# Fitting a nanobody to the UBX domain of Plant UBX domain-containing protein 10

The nanobody covers a patch of β-strands and adjoining loops on the UBX domain of Plant UBX domain-containing protein 10 from Arabidopsis thaliana. This surface mixes hydrophobic side chains with arginines and exposed backbone. All structures and binding effects described here are computed predictions, not experimental measurements.

Target sequence: KGPDVTQVLVRFPNGERKGRMFKSETKIQTLYDYVDSLGLLDTEEYSLITNFPRTVYGRDKESMSLKDAGLHPQASLFI

Starting nanobody: ELQLVESGGGLVQAGGSLTVSCAASGDGFSSAIVGWSRQAPGKERELVAEILSLGGIGYADTVKGRFTISRDNAKNTLYLQMNSLKPEDTAMYYCAADLWIGENSVRTHWGQGTQVTVSG

Folding the sequences together gives this model.
């Protein structure tokens, strides 16, 4: 993949895994919009979390880019 | 298509050690996010450990410090070394690999599992 592409895997509570590629300058807000668009959650009250190291990317971080958040070039996120 | 086969499970006494392996065949192993999940009877499958394709490694809190995941891309093999085993580690252990299909889809490949039983 290109050097400015971030691979994002999202792991849902029901065990489903969804993945999508984004440009590295994409904002975390776009991740929330993507996850919401999938229709897999009954609520919008959730956080995106990495576990290695553990970081909570709450709604207060929506303006951070994926690169600045340390998610580029590849991230595994939990809900 | 990528195929995964687990091996190495068995019966082990509490406090003991065991290594399970996952042999991959087909394309894509080195590009995948790989990991081990486990499922005990009557429980949901849970992630135990994962390795990102660029090397980041993570563990569930319940196994941190006792289990070690490793990957050998030259041999297309994923390993889980399990030490200080407890009866609550008893489960079917599954290998998984997540591969991107284009830009907007991920396909998860699962093995059939290998049973680990810890008597105590």
């Amino acid at each position: 993949k290109g050097p400015d592409v971030t691979q994002v895997l999202v792991r849902f509570p029901n065990g489903e895994r969804k993945g999508r590629m984004f440009k590295s300058e994409t904002k975390i807000q776009t991740l929330y919009d993507y996850v919401d668009s999938l229709g897999l959650l009954d609520t919008e009250e959730y956080s995106l979390i990495t576990n290695f190291p553990r970081t909570v990317y709450g709604r207060d971080k929506e303006s951070m880019s994926l690169k600045d958040a340390g998610l580029h070039p590849q991230a595994s996120l939990f809900i | 298509e990528l195929q995964l086969v687990e091996s190495g499970g068995g019966l082990v006494q509490a406090g003991g050690s065991l290594t399970v392996s996952c042999a991959a065949s087909g394309d894509g192993f080195s590009s995948a996010i790989v990991g081990w999940s486990r499922q005990a009877p009557g429980k949901e499958r849970e992630l135990v450990a994962e390795i990102l394709s660029l090397g980041g490694i993570g563990y569930a809190d319940t196994v941190k410090g006792r289990f070690t995941i490793s990957r050998d891309n030259a041999k297309n093999t994923l390993y889980l070394q399990m030490n200080s085993l407890k009866p609550e580690d008893t489960a079917m252990y599954y290998c998984a690999a997540d591969l991107w299909i284009g830009e907007n889809s991920v396909r998860t490949h699962w093995g059939q599992g290998t049973q680990v039983t810890v008597s105590g």

Residues are numbered sequentially along each chain, without an antibody numbering scheme. At the start, the binder's Glu50 and Asp98 form salt bridges with target Arg11 and Arg17, respectively. CDR2 meets target Gln74, while CDR3 lies across target Leu9, Gly19 and Met21.

## Round 1: positions 52 and 100

The first mutations are leucine 52 to phenylalanine and tryptophan 100 to phenylalanine. In CDR2, Leu52 only grazes target Gln74 and Ser76; in CDR3, Trp100 rests against target Gln7, Val8, Leu9 and Met21.

Swap in both phenylalanines and the nanobody ends up a stronger predicted binder, becoming the running best. Phe52 contacts target Gln74, Ala75 and Ser76, while Phe100 trades target Leu9 for Gly19 and Arg20. This round alone cannot show which mutation helps.

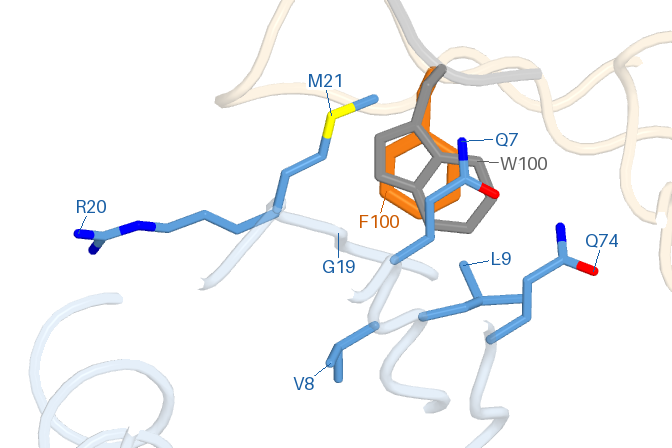
Tryptophan 100 to phenylalanine near target Gln7, Leu9 and Met21, with the old side chain gray, the new one orange and target residues blue. Throughout, dashed lines are the polar contacts of just the one model drawn; some don't hold up in repeat predictions, and the text doesn't count them.

## Round 2: positions 57 and 100

Next come isoleucine 57 to threonine and phenylalanine 100 to tryptophan. CDR2's Ile57 brushes target Phe52, and Phe100 spans the target strands carrying Val8 and Arg20.

For the binder carrying this pair, predicted association is on par with the running best, which stays. Trp100 regains target Leu9 but leaves Gly19, and Thr57 remains peripheral. The effects may be small or may offset each other.

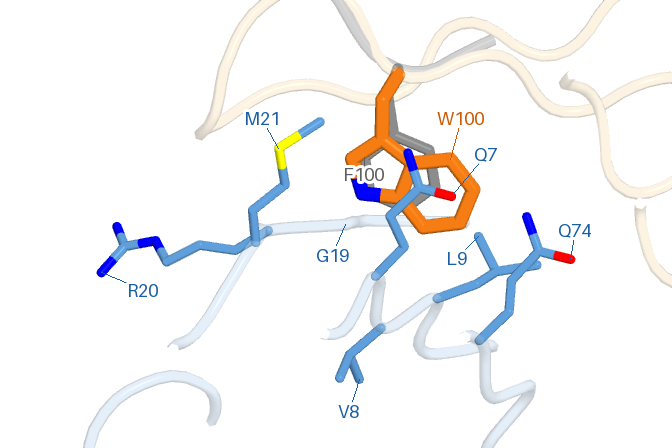
Phenylalanine 100 to tryptophan beside target Leu9, Gly19 and Met21.

## Round 3: positions 100 and 104

Phenylalanine 100 to tryptophan now accompanies asparagine 104 to aspartate. Phe100 covers target Gln7, Val8 and Gly19 through Met21, while Asn104 skims Gly19 and Arg20.

These mutations are predicted to leave the nanobody binding less tightly, so neither is kept. Trp100 loses target Val8, and Asp104 forms no salt bridge with nearby Arg20. An unpaired charge might be costly, but its effect is not isolated.

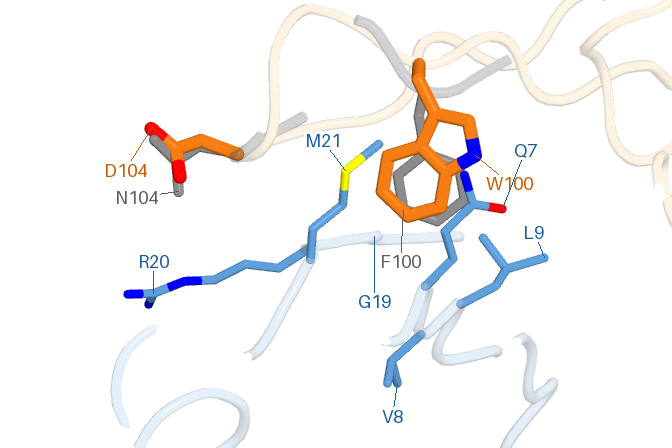
Phenylalanine 100 to tryptophan and asparagine 104 to aspartate near target Val8, Gly19 and Arg20.

## Round 4: position 52

Phenylalanine 52 to leucine removes the ring lying against target Gln74, Ala75 and Ser76.

Swap in leucine and the design ends up a stronger binder in the model, and the new running best. Leu52 keeps only target Gln74, while binder Ile33 regains Gln74 and Phe100 reaches target Leu9. The ring may have crowded the interface despite its extra contacts. Phe100 is now the only difference from the start, so it accounts for the gain so far.

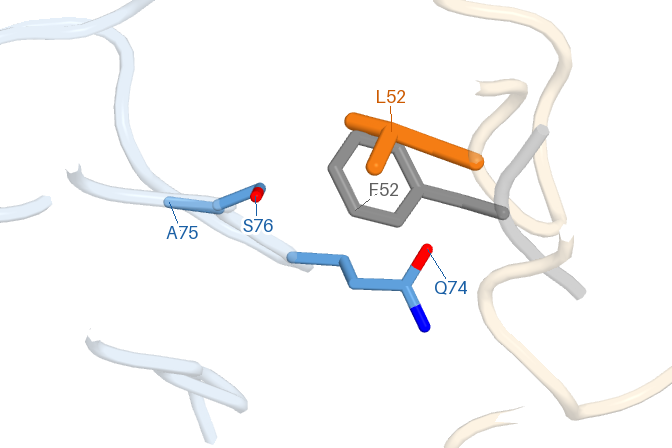
Phenylalanine 52 to leucine beside target Gln74, Ala75 and Ser76.

## Round 5: positions 52 and 53

The mutations are leucine 52 to tyrosine and serine 53 to alanine. Both old residues meet target Gln74, Leu52 by packing and Ser53 through backbone and side-chain hydrogen bonds.

With this pair, computed association is disfavored relative to the running best, and both are dropped. Tyr52 hydrogen-bonds to the backbone of target Ser76, while Ala53 retains only the backbone bond to Gln74. Aromatic bulk, the missing serine hydroxyl or both could be responsible.

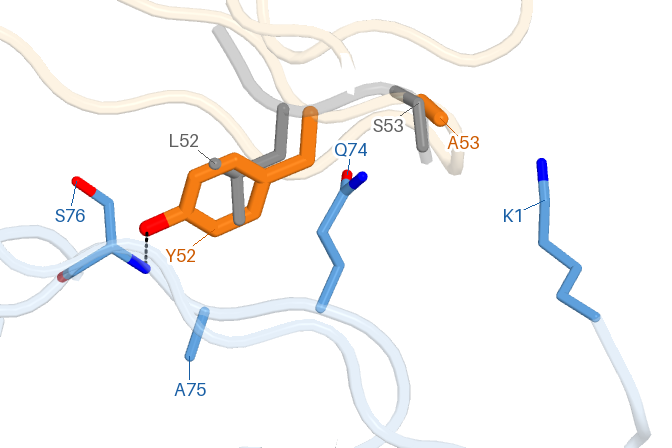
Leucine 52 to tyrosine and serine 53 to alanine near target Gln74, Ala75 and Ser76.

## Round 6: positions 103 and 104

CDR3 receives glutamate 103 to proline and asparagine 104 to threonine. Glu103 bonds backbone to backbone with target Met21, and Asn104 lightly contacts target Gly19 and Arg20.

The pair is expected to leave the nanobody binding just as tightly, and is not adopted. Thr104 settles against target Arg20. Pro103 preserves the Met21 bond, suggesting that the backbone matters more than the side chain there.

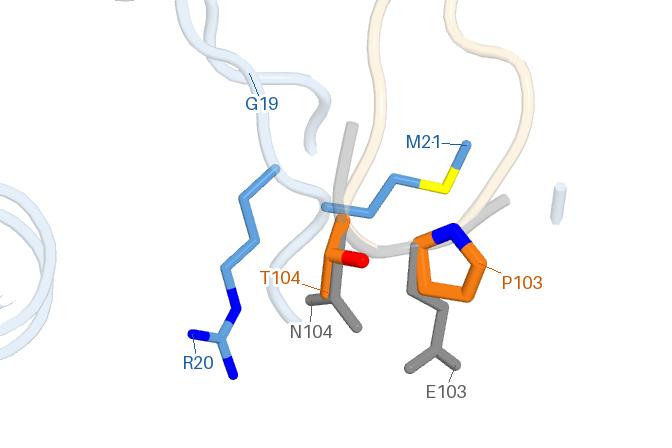
Glutamate 103 to proline and asparagine 104 to threonine beside target Gly19, Arg20 and Met21.

## Round 7: position 57

Isoleucine 57 to threonine is tried alone, replacing a side chain that scarcely reaches target Phe52.

Swap in threonine and the nanobody ends up a slightly stronger predicted binder, which becomes the running best. Thr57 is just as peripheral, but binder Glu50 and Leu52 now contact target Phe52, and the backbone of binder Ser31 bonds to Gln74. Meanwhile, Phe100 loses target Met21. The small benefit may be indirect, through how CDR2 sits.

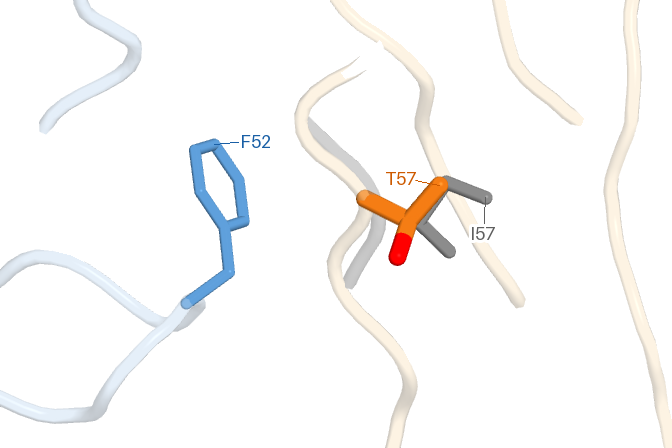
Isoleucine 57 to threonine near target Phe52.

## Round 8: positions 100 and 104

This round combines phenylalanine 100 to glutamine with asparagine 104 to methionine. Phe100 sits on target Gln7, Val8, Leu9 and Gly19, with Asn104 at the fringe by Arg20.

For the binder carrying both, modelled association is less favorable than for the running best, which stands. Gln100 reaches target Met21 but loses Val8 and Leu9, and Met104 leans on Arg20. Lost hydrophobic packing is a plausible cause, though the methionine may contribute.

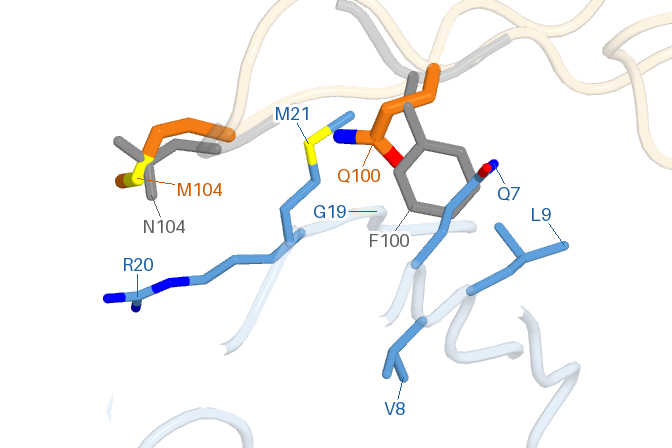
Phenylalanine 100 to glutamine and asparagine 104 to methionine near target Val8, Leu9 and Arg20.

## Round 9: position 102

Glycine 102 to lysine adds a long, charged side chain where CDR3 only grazes target Met21.

By prediction, lysine leaves binding about as tight as before, and glycine is retained. Lys102 hardly engages Met21 either, so it probably faces solvent.

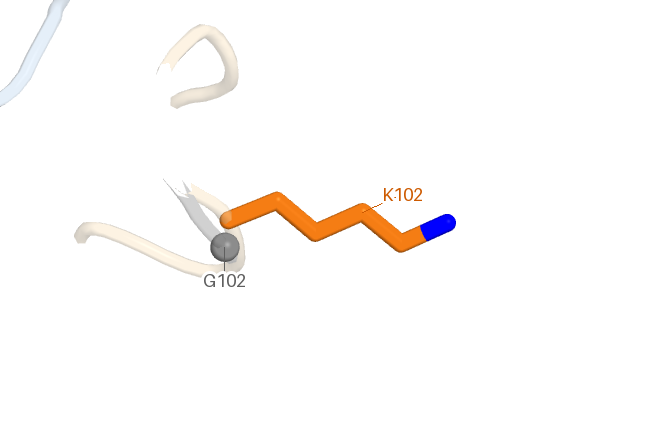
Glycine 102 to lysine, with no target residue close enough to draw.

## Round 10: positions 53 and 100

Serine 53 to tyrosine is paired with phenylalanine 100 to asparagine. Ser53 hydrogen-bonds to target Gln74, and Phe100 covers target Gln7 through Leu9, plus Gly19.

Swap in both and the nanobody ends up a far weaker predicted binder, so they are discarded. The model cannot place it reliably on the target, leaving no contacts to interpret. Disturbing CDR2 and CDR3 together may remove too much support.

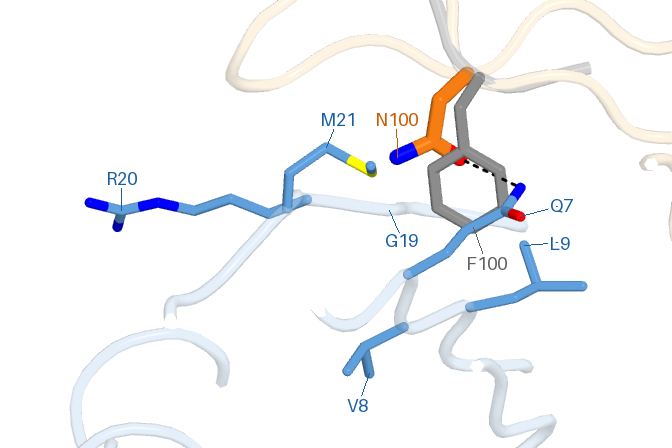
Phenylalanine 100 to asparagine, with target Val8, Leu9 and Gly19.

## Round 11: position 100

Phenylalanine 100 to tryptophan, now alone, enlarges the ring lying on target Gln7, Val8, Leu9 and Gly19.

For the binder carrying tryptophan, predicted association matches the running best, and Phe100 stays. Trp100 holds target Gln7 through Leu9 and exchanges Gly19 for Arg20 and Met21. Either aromatic seems to fit when Thr57 is present, so phenylalanine's earlier advantage may depend on context.

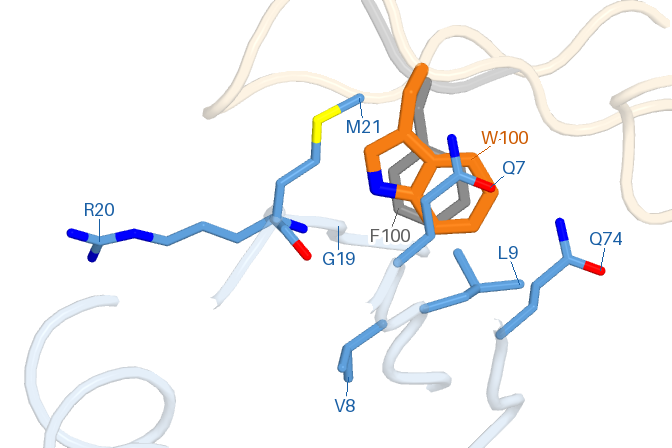
Phenylalanine 100 to tryptophan beside target Val8, Leu9, Arg20 and Met21.

## Round 12: positions 50 and 105

The mutations are glutamate 50 to tryptophan and serine 105 to threonine. Glu50 forms a salt bridge with target Arg11, hydrogen-bonds to Ser76 and touches Phe52 and Phe78. Ser105 shares a backbone hydrogen bond with target Gly19.

The pair is expected to leave the nanobody binding slightly less tightly, and is set aside. Trp50 contacts target Asn51 and Phe78 but loses the polar interactions, while Thr105 loses the Gly19 bond. New contacts, including binder Asn104 with target Arg20, may soften those losses.

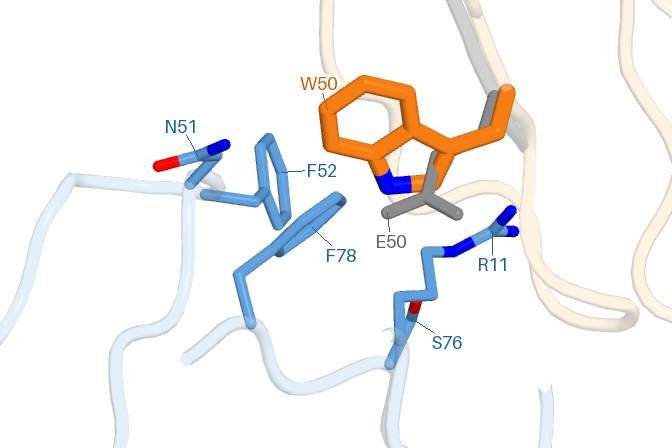
Glutamate 50 to tryptophan among target Arg11, Asn51, Ser76 and Phe78.

## Round 13: position 31

Serine 31 to glutamine alters a CDR1 residue whose backbone bonds to target Gln74.

Swap in glutamine and the nanobody is predicted to bind just like the running best, which is unchanged. Gln31 makes the same backbone bond, which likely explains the tolerance.

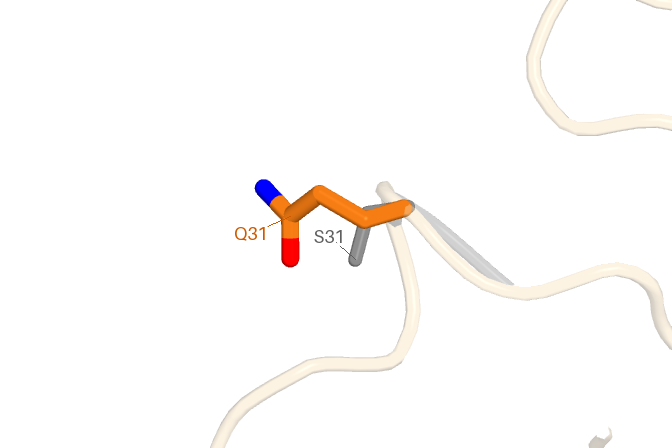
Serine 31 to glutamine, with no target residue near enough to show.

## Round 14: position 52

Leucine 52 to asparagine puts a polar group where the binder rests against target Phe52 and Gln74.

With asparagine, computed association is level with the running best, so leucine remains. Asn52 gives up target Phe52 but stays against Gln74 and bonds to its backbone. Modest size appears to matter more here than hydrophobicity.

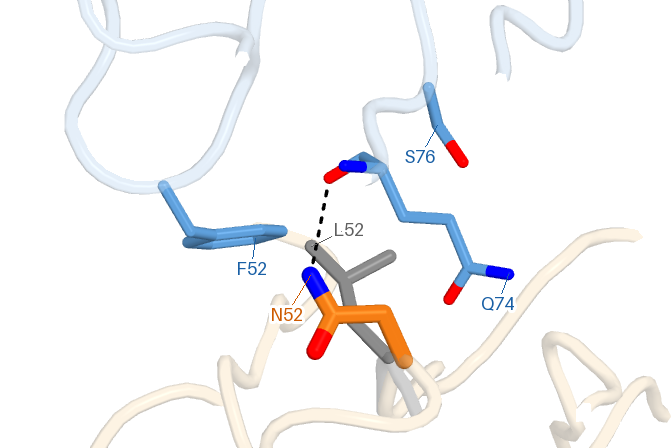
Leucine 52 to asparagine near target Phe52, Gln74 and Ser76.

## Round 15: position 58

Glycine 58 to tyrosine adds a ring where CDR2 just skirts target Asn51 and Phe52.

In the model, tyrosine leaves the nanobody binding about as tightly, and it is not carried forward. Tyr58 contacts target Asn51, Phe52, Ser76 and Phe78 and bonds to the Ser76 backbone. However, binder Glu50 and Leu52 lose packing, so the ring may simply replace existing interactions.

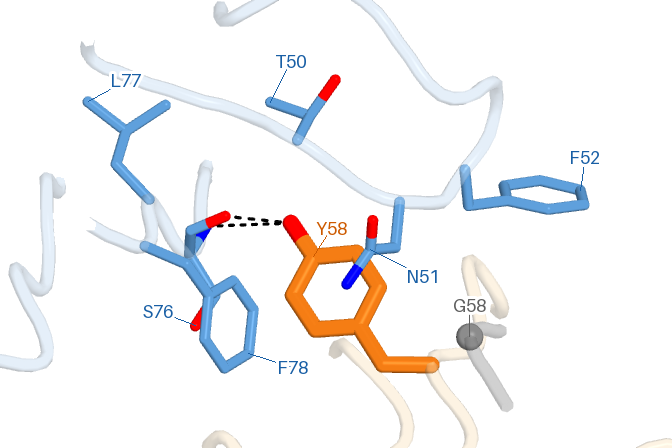
Glycine 58 to tyrosine beside target Asn51, Phe52, Ser76 and Phe78.

## The resulting design

The overall best comes from round 7 and carries isoleucine 57 to threonine and tryptophan 100 to phenylalanine. It is predicted to bind far better than the start, with moderate confidence in the modelled interface.

Final nanobody: ELQLVESGGGLVQAGGSLTVSCAASGDGFSSAIVGWSRQAPGKERELVAEILSLGGTGYADTVKGRFTISRDNAKNTLYLQMNSLKPEDTAMYYCAADLFIGENSVRTHWGQGTQVTVSG

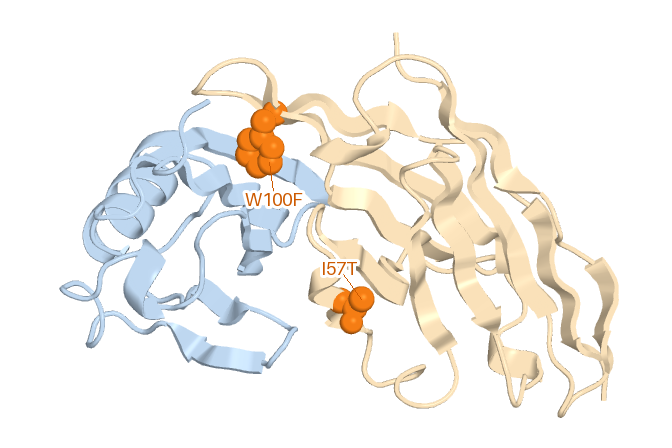
The whole final complex, with the target pale blue, the binder pale orange and side chains that differ from the start as orange spheres.

## What this target wants from a binder

The predictions favor an aromatic residue at binder position 100, over target Val8 and Leu9, with phenylalanine at least matching tryptophan. They favor a medium-sized residue at 52, either leucine or asparagine, and slightly prefer threonine to isoleucine at 57. The best design also keeps Ser53 bonded to target Gln74, and acidic Glu50 and Asp98 facing target Arg11 and Arg17, although Asp98 is never varied. Binder positions 31, 103 and 105 supply backbone hydrogen bonds, and 31 and 103 tolerate the replacements tried.

The predictions argue against an aromatic ring at 52. Polar amides at 100, aspartate at 104 and replacements of Ser53 or Glu50 also look unfavorable, though that evidence comes only from paired mutations. Adding bulk at 58 or charge at 102 brings no predicted gain.